Engineer: The target is deoxynucleotide monophosphate kinase from Alphaproteobacteria, with this sequence: MAFRLVFLGMLGSGKSHVAREAARLTGGVVLPFAKDVYRLTEAVLGRRVDKKIPSDRALLKTIGTDWGREGRADVDPALQSKLATLWSERHGYADIWVDSFVRYAEAEPAHIFNDDTRFPNELCRTVGLGFLPFYVGVSETTRAQRLALRGEAVAPDAYSHPSEIMNTTLSTIALDQNLAPIVWNDTAPAPKRDWIVGQETFFAWLSNGDAEALAAFAKQSPPQVLCDWARSEPWKL

The starting design is a 78-residue minibinder: MELKFVKDLGNFKIYYEEERKEIVIKDKDGNEQRFILVYILKMPNQVIMIVKIKKDGKEVPAQATVKQNGDKVSIKVL

The two are predicted to dock like this:
């Protein structure tokens, strides 16, 4: 059986590192929800996206959000015409990139690792496909150091942004409540919890193809409980 | 100023004032505690709020917790 894992966590937790290492150790792939957003954006640009370029980031947002999820009438008509030549499926609905992810995931025989799950519909759809969610744990000291080292000043309101709030609120209780299994991505000692595993052991399961050990550990935290938690949107006022 | 009701925890009621971006916690005697809200986590038997409080003239992050039928607002500076 191929691994199917979703990595959750705060900005600076190292989700992308854990996903890339998992893919390297298994010969699998990192499959983001944003895959077709990038593909369409790059087809429009005629080059690779460079996220350091503000207009590239704006185009990602326009294609992913304004056109893709929302179907806004004020999206540039020339862009809409170009996208119609590149995208034959429906657009303008909330689950568009979830549905595109599902098509890729169902066609992929290799191991799949996801690191960009940010919304309840994304989380719950991946769980419905048999993905096992893991929270990527890190001490606050290490997280702050990693963000500072990258030169990334994160605005205080970024953590409450709609695209981050699910992971941020999960981080508030993840170490104290068994809501998700945790991979500890830190050299600092992990809290002692039955649902926390060190990264060495976690990566050894992947390297050895030990799907039974990994699944047995992950299912101490039933994925449907996490989905129900996310669907309740406990961060909403 | 319009207060949105958030949750009744017995000895405390929690409200939110959107214009000020403040959580407002009222006790049974009508006393108020107000905090600038960063985010909230509503659970069946408690509410956890990440807030900003003033300490020594500076805004610092804190966790405010109110438990169902609890007798205090617990504050932990982060």
């Amino acid at each position: 059986m191929a691994f199917r894992l979703v990595f959750l966590g705060m900005l600076g937790s190292g989700k992308s590192h854990v996903a890339r290492e998992a893919a390297r150790l298994t010969g699998g792939v990192v499959l983001p929800f944003a895959k077709d957003v990038y593909r369409l954006t790059e087809a429009v640009l005629g080059r690779r996206v460079d996220k350091k370029i503000p207009s590239d980031r704006a185009l990602l947002k326009t294609i992913g959000t304004d056109w893709g999820r929302e179907g806004r009438a004020d999206v540039d008509p020339a862009l809409q015409s170009k996208l119609a030549t590149l995208w034959s499926e429906r657009h303008g609905y909330a689950d568009i990139w979830v549905d595109s992810f599902v098509r890729y995931a169902e066609a992929e025989p290799a191991h799949i690792f996801n690191d960009d799950t940010r919304f309840p519909n994304e989380l719950c759809r991946t769980v419905g496909l048999g993905f096992l969610p893991f929270y990527v744990g890190v001490s606050e000291t290490t997280r702050a150091q990693r963000l500072a080292l990258r030169g990334e000043a994160v605005a205080p309101d970024a953590y409450s942004h709609p695209s981050e709030i699910m992971n941020t609120t999960l981080s508030t209780i993840a170490l104290d409540q068994n809501l998700a299994p945790i991979v500890w991505n830190d050299t600092a000692p992990a809290p002692k919890r039955d649902w926390i595993v060190g990264q060495e052991t976690f990566f050894a399961w992947l390297s050895n193809g030990d799907a039974e050990a990994l699944a047995a550990f992950a299912k101490q935290s039933p994925p449907q409980v996490l989905c129900d938690w996310a669907r309740s949107e406990p961060w909403k006022l | 100023m319009e207060l949105k009701f958030v949750k009744d925890l017995g000895n405390f009621k929690i409200y939110y004032e959107e214009e000020r971006k403040e959580i407002v916690i009222k006790d049974k005697d009508g006393n108020e505690q107000r905090f600038i809200l960063v985010y909230i986590l509503k659970m069946p038997n408690q509410v956890i709020m990440i807030v900003k409080i003033k300490k020594d003239g500076k805004e610092v992050p804190a966790q405010a917790t109110v438990k169902q039928n609890g007798d205090k607002v617990s504050i932990k500076v982060l």

Analyst: Every structure and binding outcome here comes from computational prediction, with nothing measured.

Engineer: Suppose someone swapped Y39→Q/I40→Y into the binder. Would that be an upgrade for binding?

Analyst: No, a large predicted downgrade. Both sit on binder strand 5. Y39 lies against the target's helical I165, T168 and T169 and hydrogen-bonds to T172, while I40 meets its loop residues W235 and L237. The variant has no reliable pose. Glutamine gives up a ring and tyrosine adds bulk, but either could be responsible.

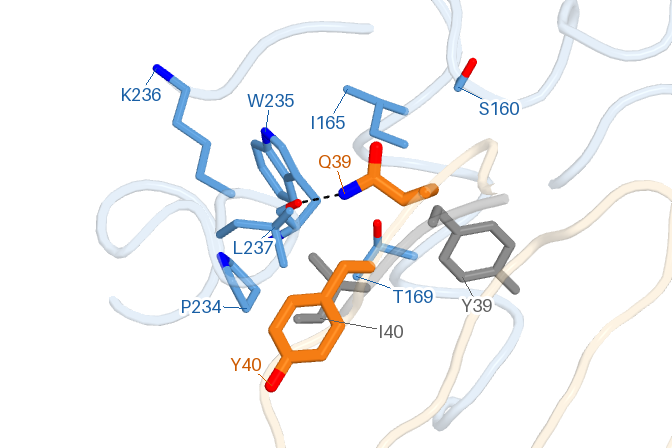
Y39→Q/I40→Y near target I165, T169, W235 and L237, with old side chains gray, new ones orange and target residues blue. These views use one predicted model apiece and draw its polar contacts as dashes; the text follows the consensus of the predictions, so the two can differ.

Engineer: Is M43→F likely to hurt the interaction?

Analyst: Yes, it likely hurts badly. The binder's M43, further along strand 5, only grazes target I173 and Q177, yet with phenylalanine the complex becomes uncertain. Such light contact doesn't explain the loss, though a rigid ring may not fit where flexible methionine does.

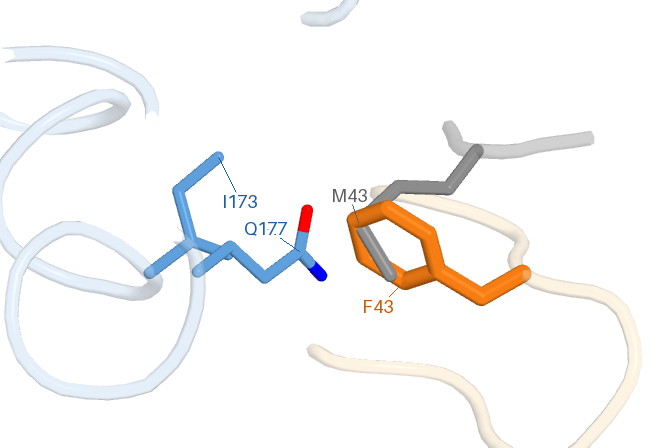
M43→F beside target I173 and Q177.

Engineer: Before I put K4→R/I48→L on the order sheet, does it hurt binding?

Analyst: Yes, predicted binding suffers greatly. K4, on binder strand 1, hydrogen-bonds to the backbone of target L237, and I48, on strand 6, rests against target T172. No dependable pose remains. Both swaps preserve chemical class, so shape may matter, but I can't separate their effects.

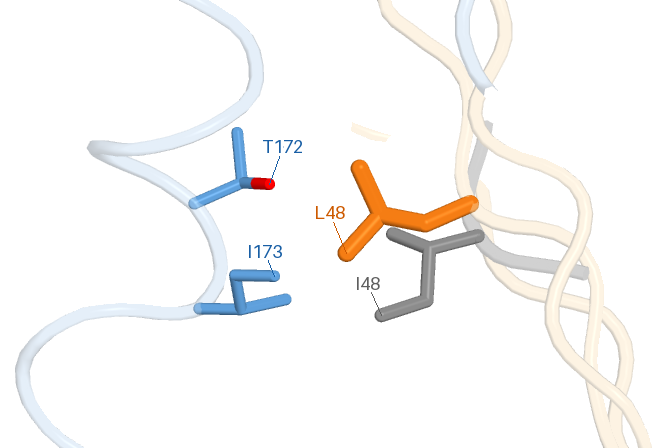
I48→L with target T172 and I173.

Engineer: Would Y16→E be an upgrade?

Analyst: No, the prediction is a steep downgrade. Y16, on binder strand 2, leans against target L237, and the glutamate variant can't be placed with confidence. A charged carboxylate is presumably a poor substitute for a ring beside that greasy side chain.

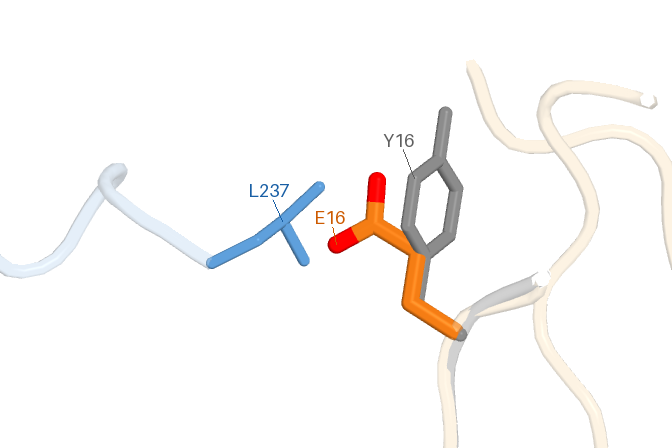
Y16→E near target L237, with the variant overlaid on the earlier design's pose.

Engineer: Could you tell me whether I14→V/Y39→Q is likely to hurt?

Analyst: Yes, it is expected to hurt severely, leaving no trustworthy pose. I14, on binder strand 2, has no steady target contact, whereas Y39 covers the target helix. Glutamine has now appeared in two poor variants, which makes it the suspect, although neither isolates it.

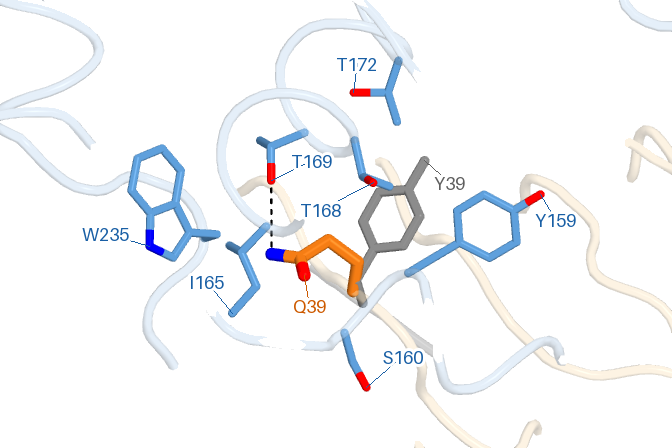
Y39→Q facing target I165, T168, T169 and T172.

Engineer: Before I order Y39→W, does it hurt binding?

Analyst: Yes, heavily, according to the prediction, and the binder's placement becomes unclear. Tryptophan keeps an aromatic surface for target I165, but it is wider and lacks tyrosine's hydroxyl, the likely partner for T172. Aromatic character alone seems insufficient.

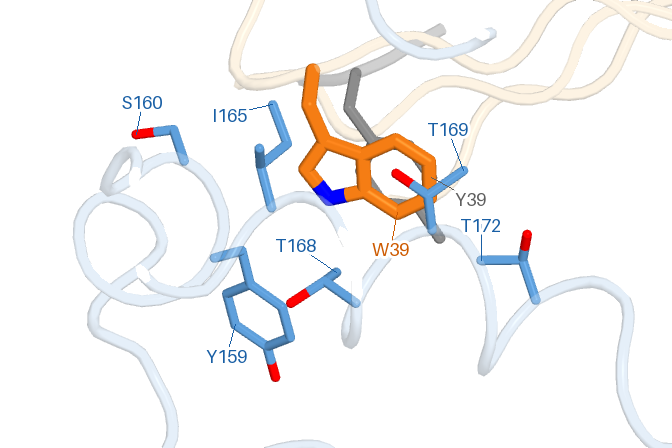
Y39→W among target I165, T168, T169 and T172.

Engineer: Suppose the next round uses L41→K. An upgrade?

Analyst: No, a major computed downgrade. L41, on binder strand 5, nestles between the target's helical T172 and I173 and its loop residue P234. With lysine, no convincing complex emerges. Putting a charge among those largely nonpolar surfaces probably costs hydration without offering much in return.

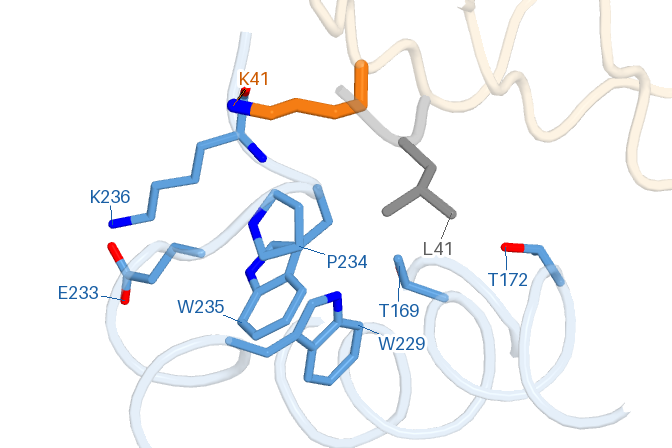
L41→K near target T172, W229 and P234.

Engineer: Is L37→N likely to weaken the interaction?

Analyst: Yes, it likely weakens it a great deal. L37 sits in a binder loop and, like Y16, touches target L237. The asparagine variant has no well-defined pose. I infer that a small polar amide can't replace the leucine-to-leucine contact.

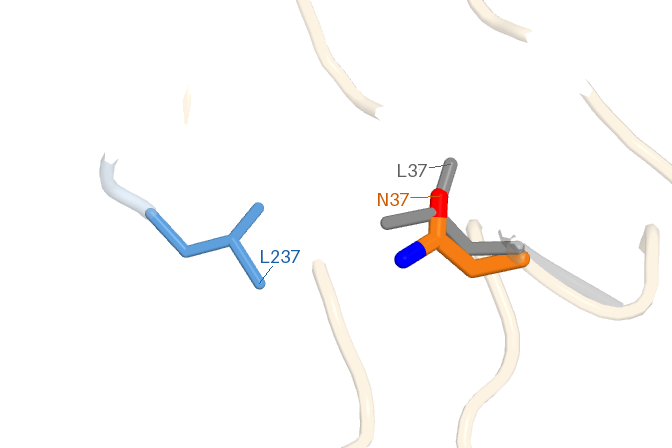
L37→N by target L237, with the variant superimposed on the earlier design's pose.

Engineer: Before Y39→M goes on the order sheet, does binding suffer?

Analyst: Yes, predicted binding plainly suffers, though less than with tryptophan. Methionine still touches target I165, T169 and T172, but loses T168 and the hydrogen bond to T172.

The neighbors shift too. Binder V38 reaches target S160, binder L41 trades T172 for T169, and binder K52 forms a salt bridge with target D157. Meanwhile, binder I40 loses target W235, and binder K42 loses its backbone hydrogen bond with target P234. The gains apparently don't repay the looser hold on the target loop.

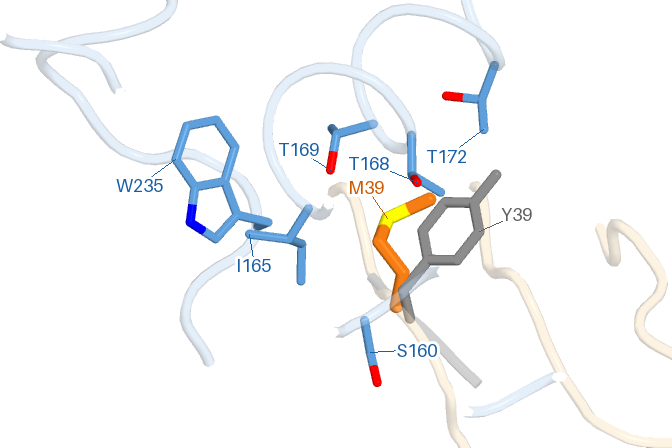
Y39→M against target I165, T168, T169 and T172.

Engineer: Would swapping in K4→Y/Y16→V be an upgrade?

Analyst: No, a sharp downgrade is predicted, with the pose unresolved. Both binder positions serve target L237, K4 through a hydrogen bond and Y16 through side-chain contact. Tyrosine lacks lysine's flexible, charged tip, and valine has less reach than tyrosine, so either change could disturb that arrangement.

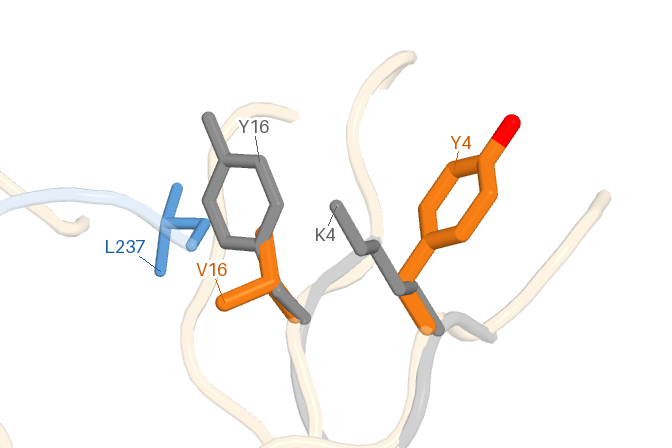
K4→Y/Y16→V around target L237, with the variant laid over the earlier design's pose.

Engineer: Is L37→F/I40→Y likely to hurt?

Analyst: Yes, it should hurt substantially. Binder L37 and I40 both touch target L237, and I40 also touches W235. With rings at both positions, the prediction finds no credible fit. Crowding is plausible, and tyrosine at 40 also appeared in the first round, but neither mutation is tested alone.

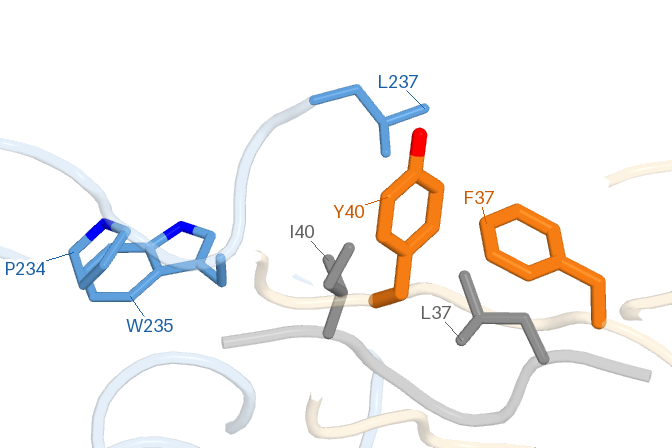
L37→F/I40→Y beside target P234, W235 and L237.

Engineer: Before I order I40→M/L41→H, does it hurt binding?

Analyst: Yes, modelled binding falls a long way, and the pose is again in doubt. The binder gives up branched hydrocarbons facing target W235 and L237 on one side and T172, I173 and P234 on the other. Histidine's polarity could be a problem, as lysine's charge seemed to be, but methionine may share the blame.

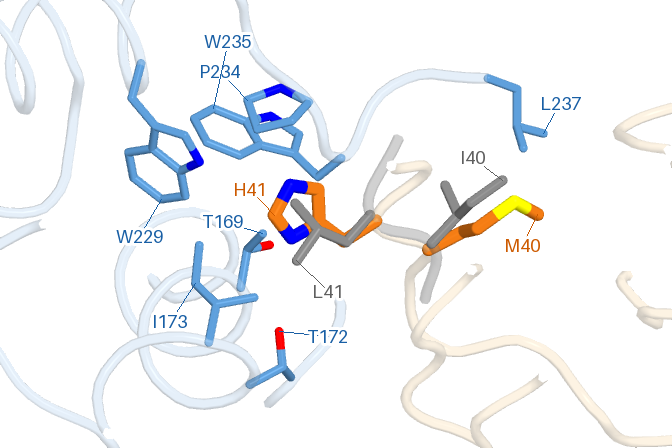
I40→M/L41→H near target T172, I173, P234, W235 and L237.

Engineer: Suppose someone swapped in N31→K/I75→V. Would that be an upgrade?

Analyst: Yes, a clear predicted upgrade, and it becomes the working design. Neither position 31, on binder strand 4, nor position 75, on strand 8, steadily touches the target before or after. Elsewhere, binder K42 gains a close contact with target P234. The effect may be indirect, but the contacts don't show how, or which mutation matters.

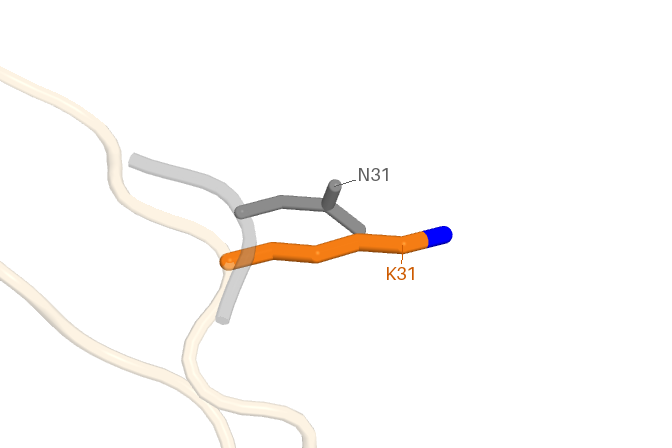
N31→K, with no target residue near enough to draw.

Engineer: On that working design, is L41→I likely to hurt?

Analyst: No, it should actually help, and it is carried forward too. In that design, binder L41 touches target T172, I173, W229 and P234. Isoleucine keeps T172 and P234, drops I173 and W229, and picks up T169. Unlike lysine or histidine, it stays nonpolar. Its branch near the backbone also suits a strand, so the gain may come from better shape.

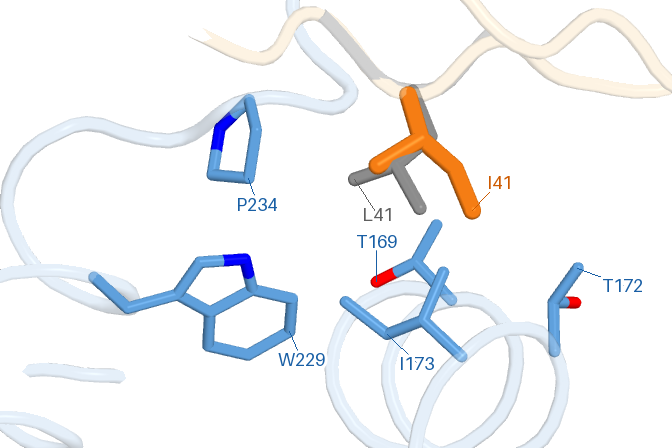
L41→I with target T169, T172, I173, W229 and P234.

Engineer: Before I add I36→E to the order sheet, does it hurt binding?

Analyst: No, it's predicted to be essentially neutral, so the working design keeps I36. This position, on binder strand 4, has no lasting target contact with either side chain. That probably explains why a charge is tolerated here but not at 16 or 41.

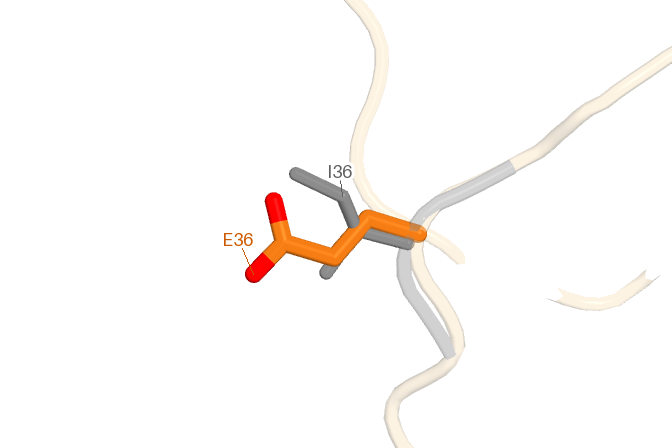
I36→E, with no target residue within drawing range.

Engineer: Would Y39→H be an upgrade on the working design?

Analyst: No, a large expected downgrade. Histidine keeps target I165, meets Y159 and hydrogen-bonds to T169, while binder V38 also reaches Y159. But the contact with T168 and the hydrogen bond to T172 disappear. As with methionine, new contacts don't seem to replace tyrosine's particular fit along the helix.

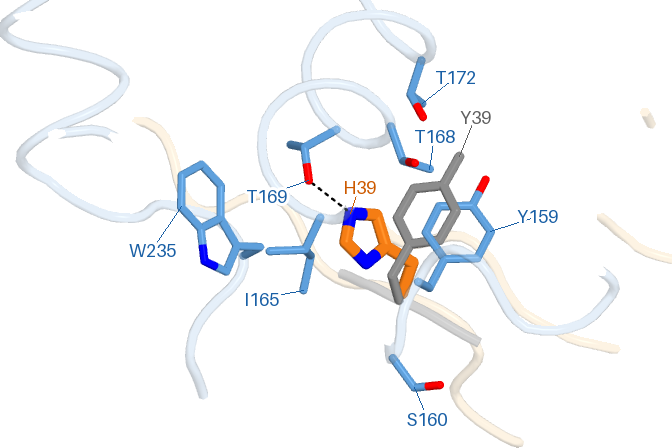
Y39→H near target Y159, I165, T168, T169 and T172.

Engineer: Where does that leave the design?

Analyst: The best overall carries N31→K/L41→I/I75→V. It has a confidently modelled interface and is predicted to bind far better than the start. Its sequence is: MELKFVKDLGNFKIYYEEERKEIVIKDKDGKEQRFILVYIIKMPNQVIMIVKIKKDGKEVPAQATVKQNGDKVSVKVL

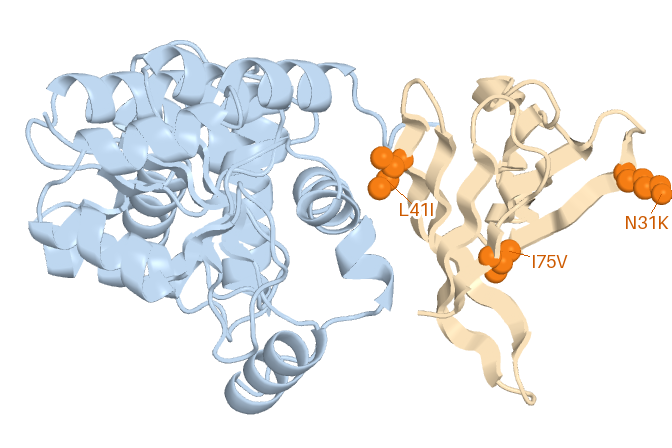
The whole final complex, with the target pale blue, the binder pale orange and side chains changed from the start as orange spheres.

Engineer: What does this target want from a binder?

Analyst: The predictions favor a strand that holds the target's helix and its P234 to L237 loop together. On the helix side, they favor tyrosine at binder position 39, covering target I165, T168 and T169 and hydrogen-bonding to T172. Position 41 wants a branched nonpolar side chain between target T169, T172 and P234, with isoleucine ahead of leucine. At 43, flexible methionine beats phenylalanine beside target I173 and Q177.

On the loop side, binder Y16, L37 and I40 give target L237 nonpolar surroundings, and I40 also meets W235. Binder K4 and K42 hydrogen-bond to the loop's backbone. The evidence for keeping K4 and I40 comes only from paired mutations, and K42 is never varied.

The predictions argue against charge at 16 or 41, a small polar residue at 37, and any of the tested replacements for Y39. Extra rings at the interface also look risky. Positions away from the target, such as 31, 36 and 75, appear to offer more freedom.